# Refining a Nanobody Against Paenibacillus HesB

The target is HesB, an iron–sulfur cluster assembly protein from Paenibacillus. The site approached by the nanobody combines the end of a helix with neighbouring strands and loops, and offers charged side chains, hydrophobic surface and exposed backbone. None of these binders has been made or assayed, so all structures and outcomes are computed predictions.

Target sequence: MKLEVTERAVACLQGEWGFEPGEFIRVYARYAGGGAEPYVLGIQKERPRGDGRQESTVAGGMTFFIEEGDMWFVQDKKVTIDATGPDIQFVLE

Starting nanobody sequence: QVQLVESGGGLVQAEGSLRLSCLVSGDDVGLNVAGWYRQAPGKQREFVARIHSNGRIKYADSVRGRFTISKDNSKKTLYLQMGSLQPEDTAVYYCRLLDGIPYWGQGTQVTVSS

Folding the sequences together gives this model.
């Protein structure tokens, strides 16, 4: 399994980000500027295009997915979406 | 680079008003989910107010009816109008933006004297 979402993350995404069951949430690589790691994972509400390979999982009734075009950043690692307090964090293993 | 810069804090007497502003700078961000948190000495940082991406607004119970959150997308600025201020509102107020990833401002001090 390549994409996981913790219960802490579900609570944070619903409360802080306002995401709701039935929604699709894209996990993507984005430029963050500065530092040794110029790219980070981000999330946004977005319907999948349905025309490419993707990895997905369902948590809290929401569908999280990562498209082939973003897989270069995560490669063969497991991506866990977790939360600490009000903030989402990504753990790559 | 994204920066969140708060302004408008200061010293005010009880029952007074202040308006906080948060200017968001950076090319790749907008005011997607934007809000205010605060932290009083010796306390945990707490939620104050938030505007969600669909325009829905939420307030903490302790500020409902006294504070008004608003935003100006064209100026990339978030506001907090604080009225009927009480000493318990004394805290550092932080601007927070969720747009792909979370961003936090550095905070502005609000001090309410009795």
């Amino acid at each position: 399994m390549k994409l996981e979402v913790t219960e802490r993350a579900v609570a944070c995404l619903q409360g802080e980000w306002g995401f709701e069951p039935g929604e699709f949430i894209r996990v993507y690589a984005r430029y963050a500027g500065g530092g040794a790691e110029p790219y980070v994972l981000g999330i946004q509400k977005e319907r999948p295009r349905g025309d490419g390979r993707q990895e997905s999982t369902v948590a809290g009734g929401m569908t999280f997915f990562i498209e082939e075009g973003d897989m270069w950043f995560v490669q063969d690692k497991k991506v866990t979406i977790d939360a600490t307090g009000p903030d989402i964090q990504f753990v790559l293993e | 680079q994204v920066q969140l810069v708060e302004s408008g804090g200061g010293l005010v007497q009880a029952e007074g008003s202040l308006r906080l502003s948060c200017l968001v700078s950076g090319d790749d961000v907008g005011l997607n989910v934007a809000g205010w948190y605060r932290q009083a000495p010796g306390k945990q940082r707490e939620f104050v107010a938030r505007i969600h991406s669909n325009g829905r607004i939420k307030y903490a119970d302790s500020v409902r009816g006294r504070f008004t959150i608003s935003k100006d997308n064209s100026k990339k600025t978030l506001y907090l109008q604080m009225g009927s201020l009480q000493p318990e509102d004394t805290a550092v107020y932080y601007c927070r933006l969720l747009d792909g990833i979370p961003y936090w401002g550095q905070g502005t001090q609000v001090t309410v004297s009795s």

Residues are numbered sequentially along each chain, without an antibody numbering scheme.

In the starting model, binder Tyr37, Arg50 and Arg96 converge on target Glu16, and Arg96 joins binder Trp104 at target Pro86 and Asp87. The binder's third complementarity-determining region (CDR3) also reaches target Trp17, Arg30, Val40 and Ile43. Each candidate is compared with the parent sequence, the best design up to that point.

## 1. R50K+I101K

The replacements R50K+I101K are predicted to impair binding severely and are discarded. In the parent sequence, CDR2 Arg50 forms a salt bridge with target Glu16 and a hydrogen bond to the Gly15 backbone, while CDR3 Ile101 rests against target Val40. Lysine offers neither arginine's broad hydrogen-bonding group nor isoleucine's branched hydrophobic surface, but without a reliable model of the complex, the cause remains open.

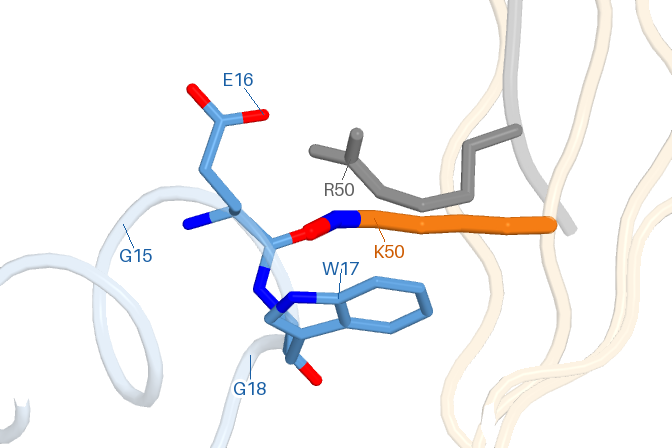
R50K is shown with the old side chain in gray, the new one in orange, and target Gly15, Glu16, Trp17 and Gly18 in blue. Throughout, dashed lines are the polar contacts of just the one model drawn; the description keeps to bonds found in a majority of the models.

## 2. G30S+V33I

With G30S+V33I in CDR1, the candidate ranks higher and becomes the parent sequence. Binder Val33 only grazes target Glu16 and Trp17, whereas the larger Ile33 settles against Trp17. Binder position 30 makes no lasting contact either way. Elsewhere, binder Tyr37 gains contact with target Pro86, and binder Ile101 loosens from target Val40. Better hydrophobic packing is a possible explanation, although neither replacement is isolated.

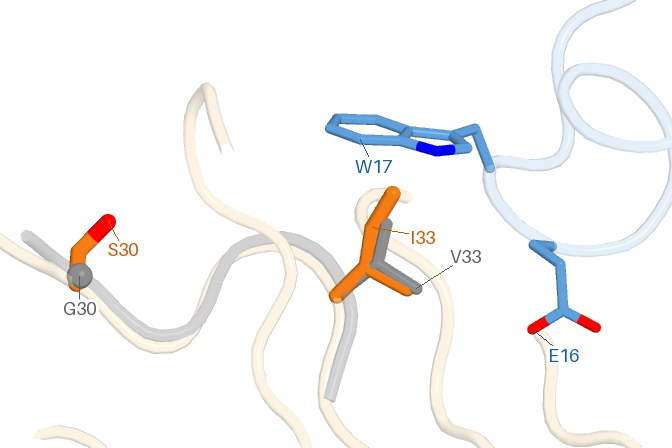
V33I and G30S appear with target Glu16 and Trp17.

## 3. N32D+H52Y+P102A

N32D+H52Y+P102A is predicted to improve binding, and all three replacements are carried forward. In CDR2, His52 merely skims the end of the target helix. Tyr52 hydrogen-bonds to the backbone of target Gly15 and lies against Trp17 and Gly18, suggesting that the longer aromatic side chain fits better. CDR1 position 32 remains unengaged, and CDR3 Ala102 touches target Asp87 more lightly than proline does. The gain belongs to the combination.

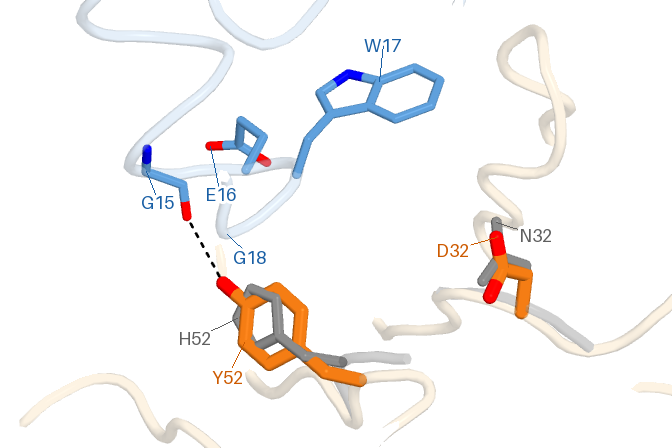
H52Y and N32D are drawn with target Gly15 through Gly18.

## 4. D28G+A34V+Y52N

The candidate D28G+A34V+Y52N ranks about level with the parent sequence and is not adopted. Binder Asn52 gives up tyrosine's hydrogen bond and packing, and binder Arg96 loses its packing against target Pro86 and its salt bridge to Asp87. In CDR1, position 28 still brushes target Arg30, and position 34 has no stable contact. An unchanged rank despite these losses may reflect offsetting effects.

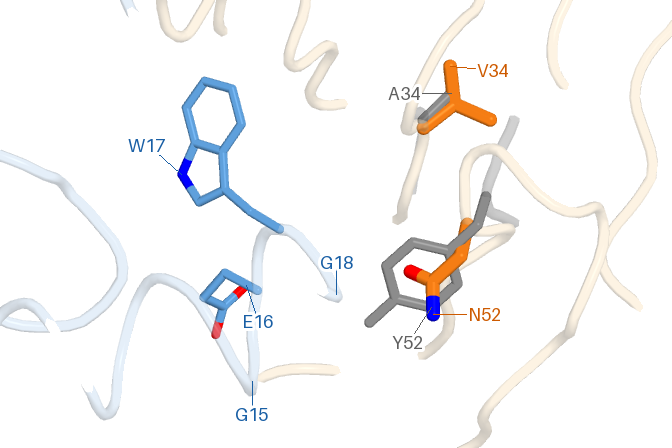
Y52N and A34V are shown with target Gly15 through Gly18.

## 5. Y52N+A102P

Y52N+A102P underperforms badly in silico, so the parent sequence stands. Binder Asn52 retains packing only with target Gly18, and the nanobody shifts, bringing its Pro102, Arg50 and Arg96 against target Trp17. Both arginines lose their salt bridges to target Glu16, which also loses contact with binder Leu98. A new salt bridge between binder Arg56 and target Glu20 apparently cannot compensate.

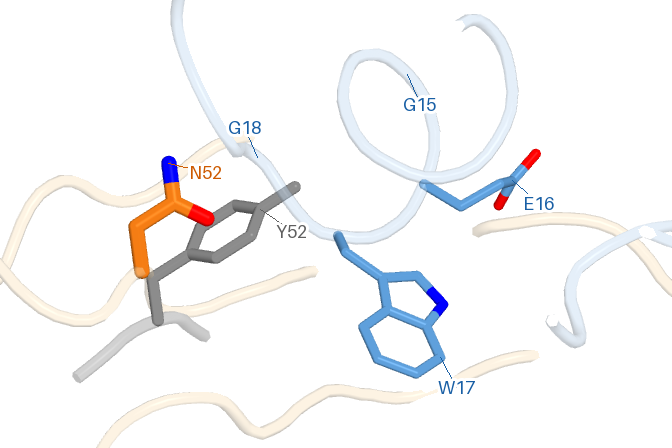
This view shows Y52N with target Gly15 through Gly18.

## 6. Y52N+R96K

The pair Y52N+R96K is far inferior by the score and is set aside. Binder Asn52 hardly reaches target Trp17 and Gly18. In CDR3, Lys96 preserves the bonds to target Asp87 and the Pro86 backbone but lacks the salt bridge to Glu16. Arginine's forked end seems better able to span both acids, although the penalty may come from either replacement.

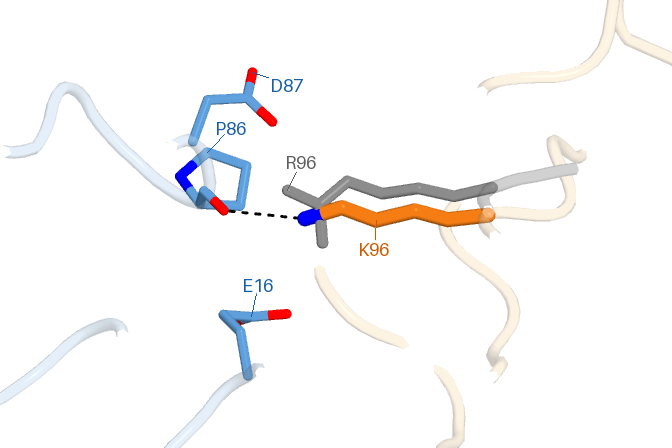
R96K appears with target Glu16, Pro86 and Asp87.

## 7. R50N+L98W

R50N+L98W is predicted to be highly damaging and is dropped. The short, neutral binder Asn50 loses arginine's hold on target Gly15 and Glu16. Where CDR3 Leu98 lies against target Glu16 and Trp17, Trp98 reaches target Leu13, Trp17, Phe19, Ile43 and Ile88 and hydrogen-bonds to the Ile43 backbone. The nanobody moves, and its Arg96 leaves target Pro86 and Asp87 for Trp17 and the Glu16 backbone. The wider hydrophobic contact appears not to offset the disrupted polar network.

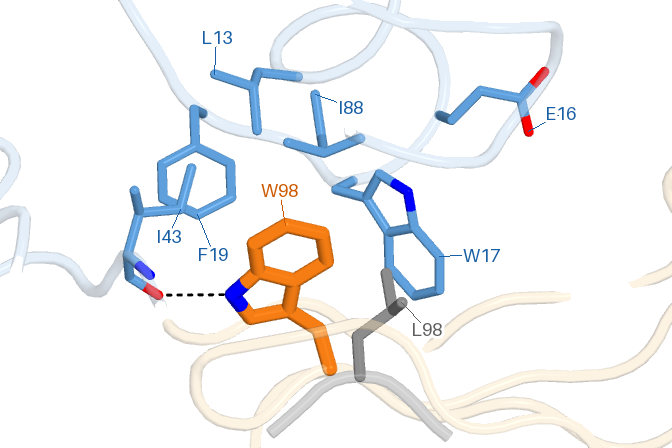
L98W is drawn with target Leu13, Glu16, Trp17, Phe19, Ile43 and Ile88.

## 8. Y52S+L98R+I101L

With Y52S+L98R+I101L, the candidate ranks much lower and is rejected. No dependable bound arrangement emerges. Serine removes the binder ring that covers target Trp17 and Gly18, arginine puts a charge where leucine meets target Glu16 and Trp17, and Leu101 reshapes a light contact near target Val40. Any of these could contribute.

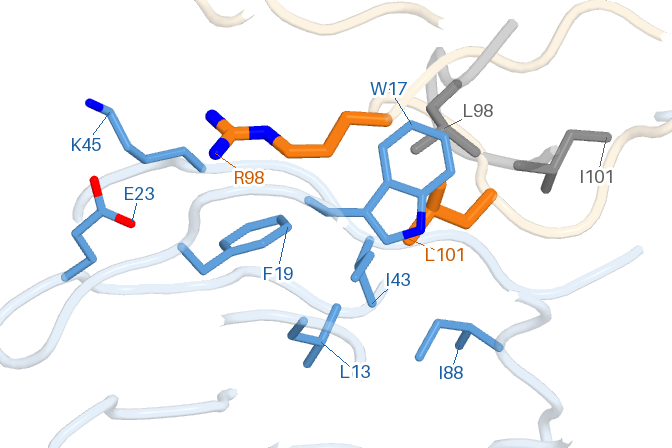
L98R and I101L are shown with target residues including Leu13, Trp17, Phe19, Ile43 and Ile88.

## 9. A34V

On its own, A34V is predicted to be advantageous, and it enters the parent sequence. Neither alanine nor valine at this CDR1 position makes a persistent target contact, yet binder Ile101 regains its packing against target Val40. The benefit is therefore probably indirect: the larger side chain may fill space within the nanobody and help position its loops.

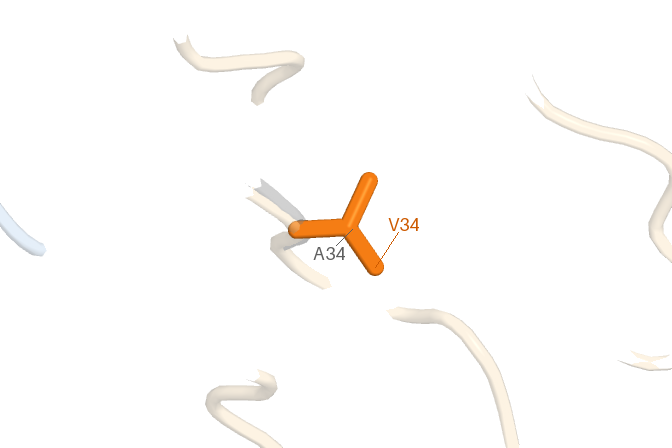
A34V is shown with no target residue close enough to draw.

## 10. L98F+A102H

The CDR3 replacements L98F+A102H are predicted to impair binding greatly and are not retained. In the parent sequence, Leu98 fits against target Glu16 and Trp17, while Ala102 makes little contact. The bulkier rings may crowd the interface, but the candidate's placement is too uncertain to confirm this.

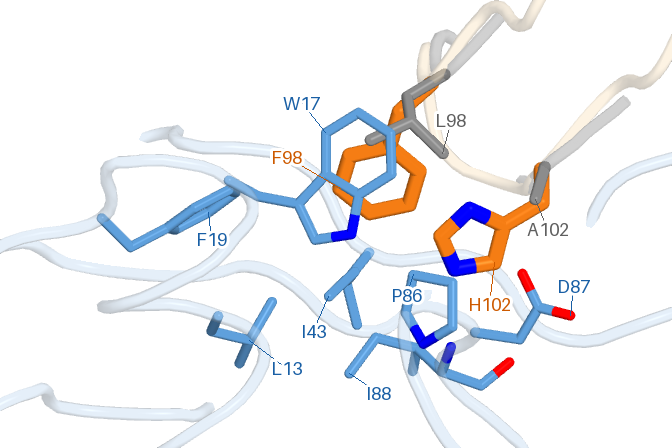
L98F and A102H appear with target residues including Trp17, Phe19, Ile43, Pro86 and Asp87.

## 11. I33R+L98H+D99W

I33R+L98H+D99W ranks far below the parent sequence, which is kept. Locally, contacts persist or grow. Binder Arg33 meets target Trp17 and Phe19 and bonds to the Trp17 backbone, and binder His98 keeps leucine's partners. Binder Trp99 preserves the backbone hydrogen bond to target Arg30 and adds packing there. However, binder Arg96 loses its salt bridge to target Glu16 and its packing against Pro86, while binder Ile101 loses its packing against target Arg30. These neighbouring losses may outweigh the gains.

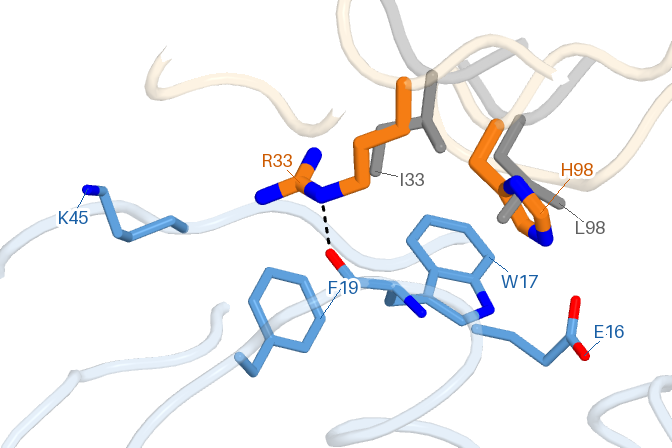
I33R and L98H are drawn with target Glu16, Trp17, Phe19 and Lys45.

## 12. G100A

The single replacement G100A is predicted to be very damaging and is discarded. CDR3 Gly100 forms a main-chain hydrogen bond with the backbone of target Ile43. Alanine loses this bond, and adjacent Ile101 no longer rests against target Arg30 and Val40. Since only a methyl group is added, the loop probably needs glycine's small size or backbone freedom to approach the strand.

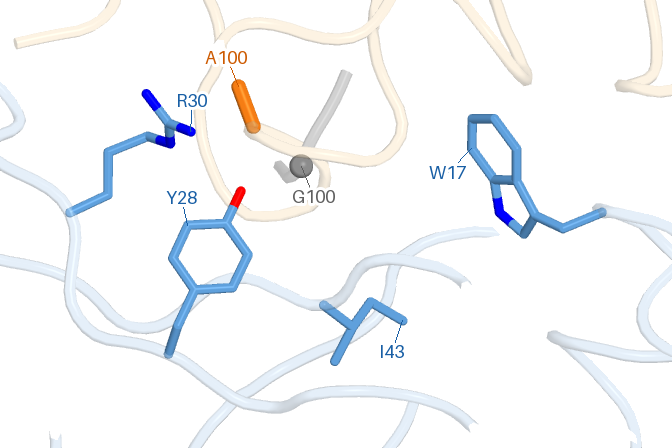
G100A is shown with target Trp17, Tyr28, Arg30 and Ile43.

## 13. Y52N

Y52N alone underperforms in silico, so tyrosine stays. Binder Asn52 loses the bond to target Gly15 and the packing against Trp17 and Gly18. Binder Arg50 also loses its bond to the target Glu16 backbone, and binder Arg96 loosens from target Pro86 and Asp87, although binder Tyr37 gains contact with Pro86.

This isolates the value of tyrosine and suggests that A34V masks its loss in candidate 4. The steeper falls of candidates 5 and 6 hint that A102P and R96K add penalties, though their parent sequence differs.

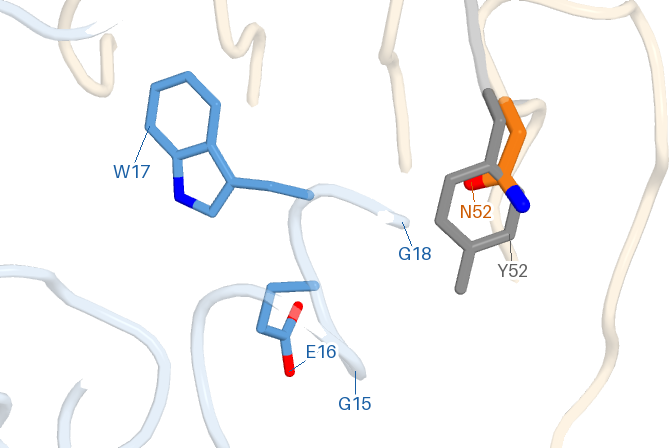
Y52N appears with target Gly15 through Gly18.

## 14. Y52F+R96M

By the score, Y52F+R96M is inferior, and it is not carried forward. Binder Phe52 still covers target Trp17 and Gly18 but, lacking a hydroxyl, makes no bond to Gly15. Uncharged binder Met96 loses arginine's contacts with target Glu16, Pro86 and Asp87. Binder Leu98 and Ile101 also lose packing, while binder Tyr37 and Ala102 gain some. The lost polar bonds plausibly explain the decline, but not why it is milder than that of candidate 6.

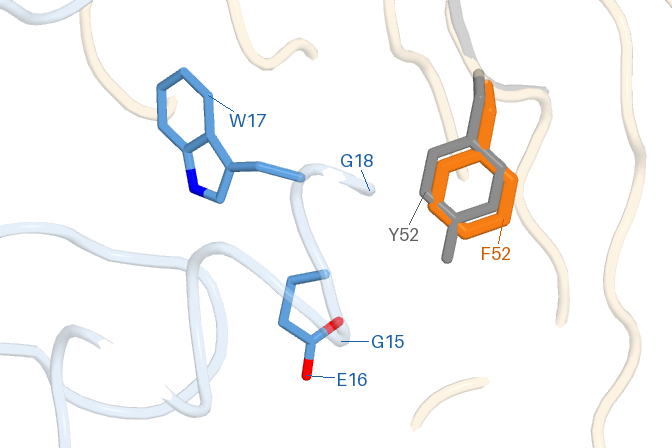
Y52F is drawn with target Gly15 through Gly18.

## 15. D32N+I33V

D32N+I33V is predicted to be tolerated, ranking about the same and leaving the parent sequence in place. Both replacements restore starting CDR1 residues. Position 32 remains unengaged, Val33 only brushes target Glu16 and Trp17, and binder Trp104 loses packing against target Asp87. Binder Asp32 and Ile33 thus seem dispensable as a pair in this background.

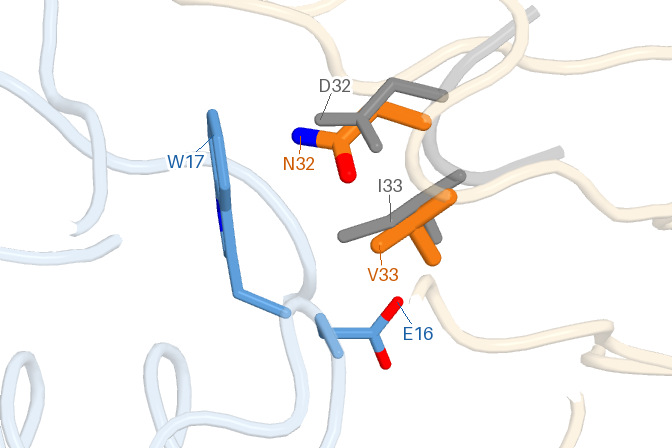
I33V and D32N appear with target Glu16 and Trp17.

## 16. Y52F+G100S+I101K

The candidate Y52F+G100S+I101K ranks much lower and is rejected. It yields no trustworthy complex, so only the old contacts offer clues. Binder Phe52 lacks the hydroxyl for bonding to target Gly15, Ser100 enlarges the binder residue that pairs with target Ile43, and binder Lys101 introduces positive charge where isoleucine meets target Arg30 and Val40. Candidate 12 suggests that losing glycine could suffice.

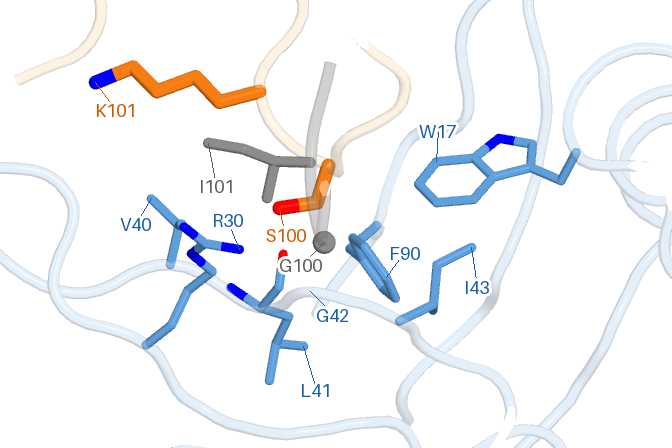
G100S and I101K, laid onto the parent sequence's pose, are shown with target residues including Arg30, Val40, Leu41, Gly42 and Ile43.

## What the target asks of a binder

The best design is candidate 9, which carries G30S+N32D+V33I+A34V+H52Y+P102A. It ranks far above the starting nanobody, and its interface is predicted with confidence.

Final sequence: QVQLVESGGGLVQAEGSLRLSCLVSGDDVSLDIVGWYRQAPGKQREFVARIYSNGRIKYADSVRGRFTISKDNSKKTLYLQMGSLQPEDTAVYYCRLLDGIAYWGQGTQVTVSS

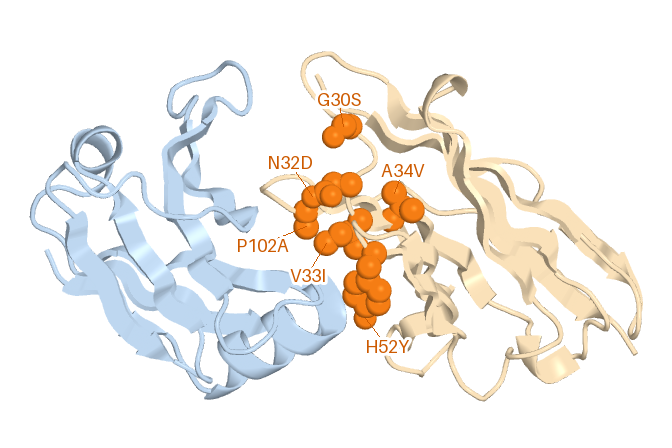
The whole final complex shows the target in pale blue and the binder in pale orange, with side chains that differ from the start as orange spheres.

The predictions favor a polar network around target Glu16 and Asp87. Binder Arg50 and Tyr37 engage Glu16, binder Trp104 engages Pro86 and Asp87, and binder Arg96 spans both acids. At the end of the target helix, they favor binder Tyr52, whose ring covers target Trp17 and Gly18 and which also hydrogen-bonds to Gly15.

In CDR3, the preferred arrangement has medium-sized hydrophobic side chains, Leu98 and Ile101, flanking backbone hydrogen bonds from Asp99 to target Arg30 and from Gly100 to target Ile43. Binder Tyr103 adds a bond to Arg30, and binder Val34 appears to help indirectly.

The predictions argue most directly against enlarging binder Gly100 or replacing Tyr52 with asparagine. Every candidate that alters binder Arg50, Arg96, Leu98 or Ile101 also ranks lower, although always with other replacements present. Added bulk or charge is best avoided where it disturbs the polar network, even when it creates new contacts.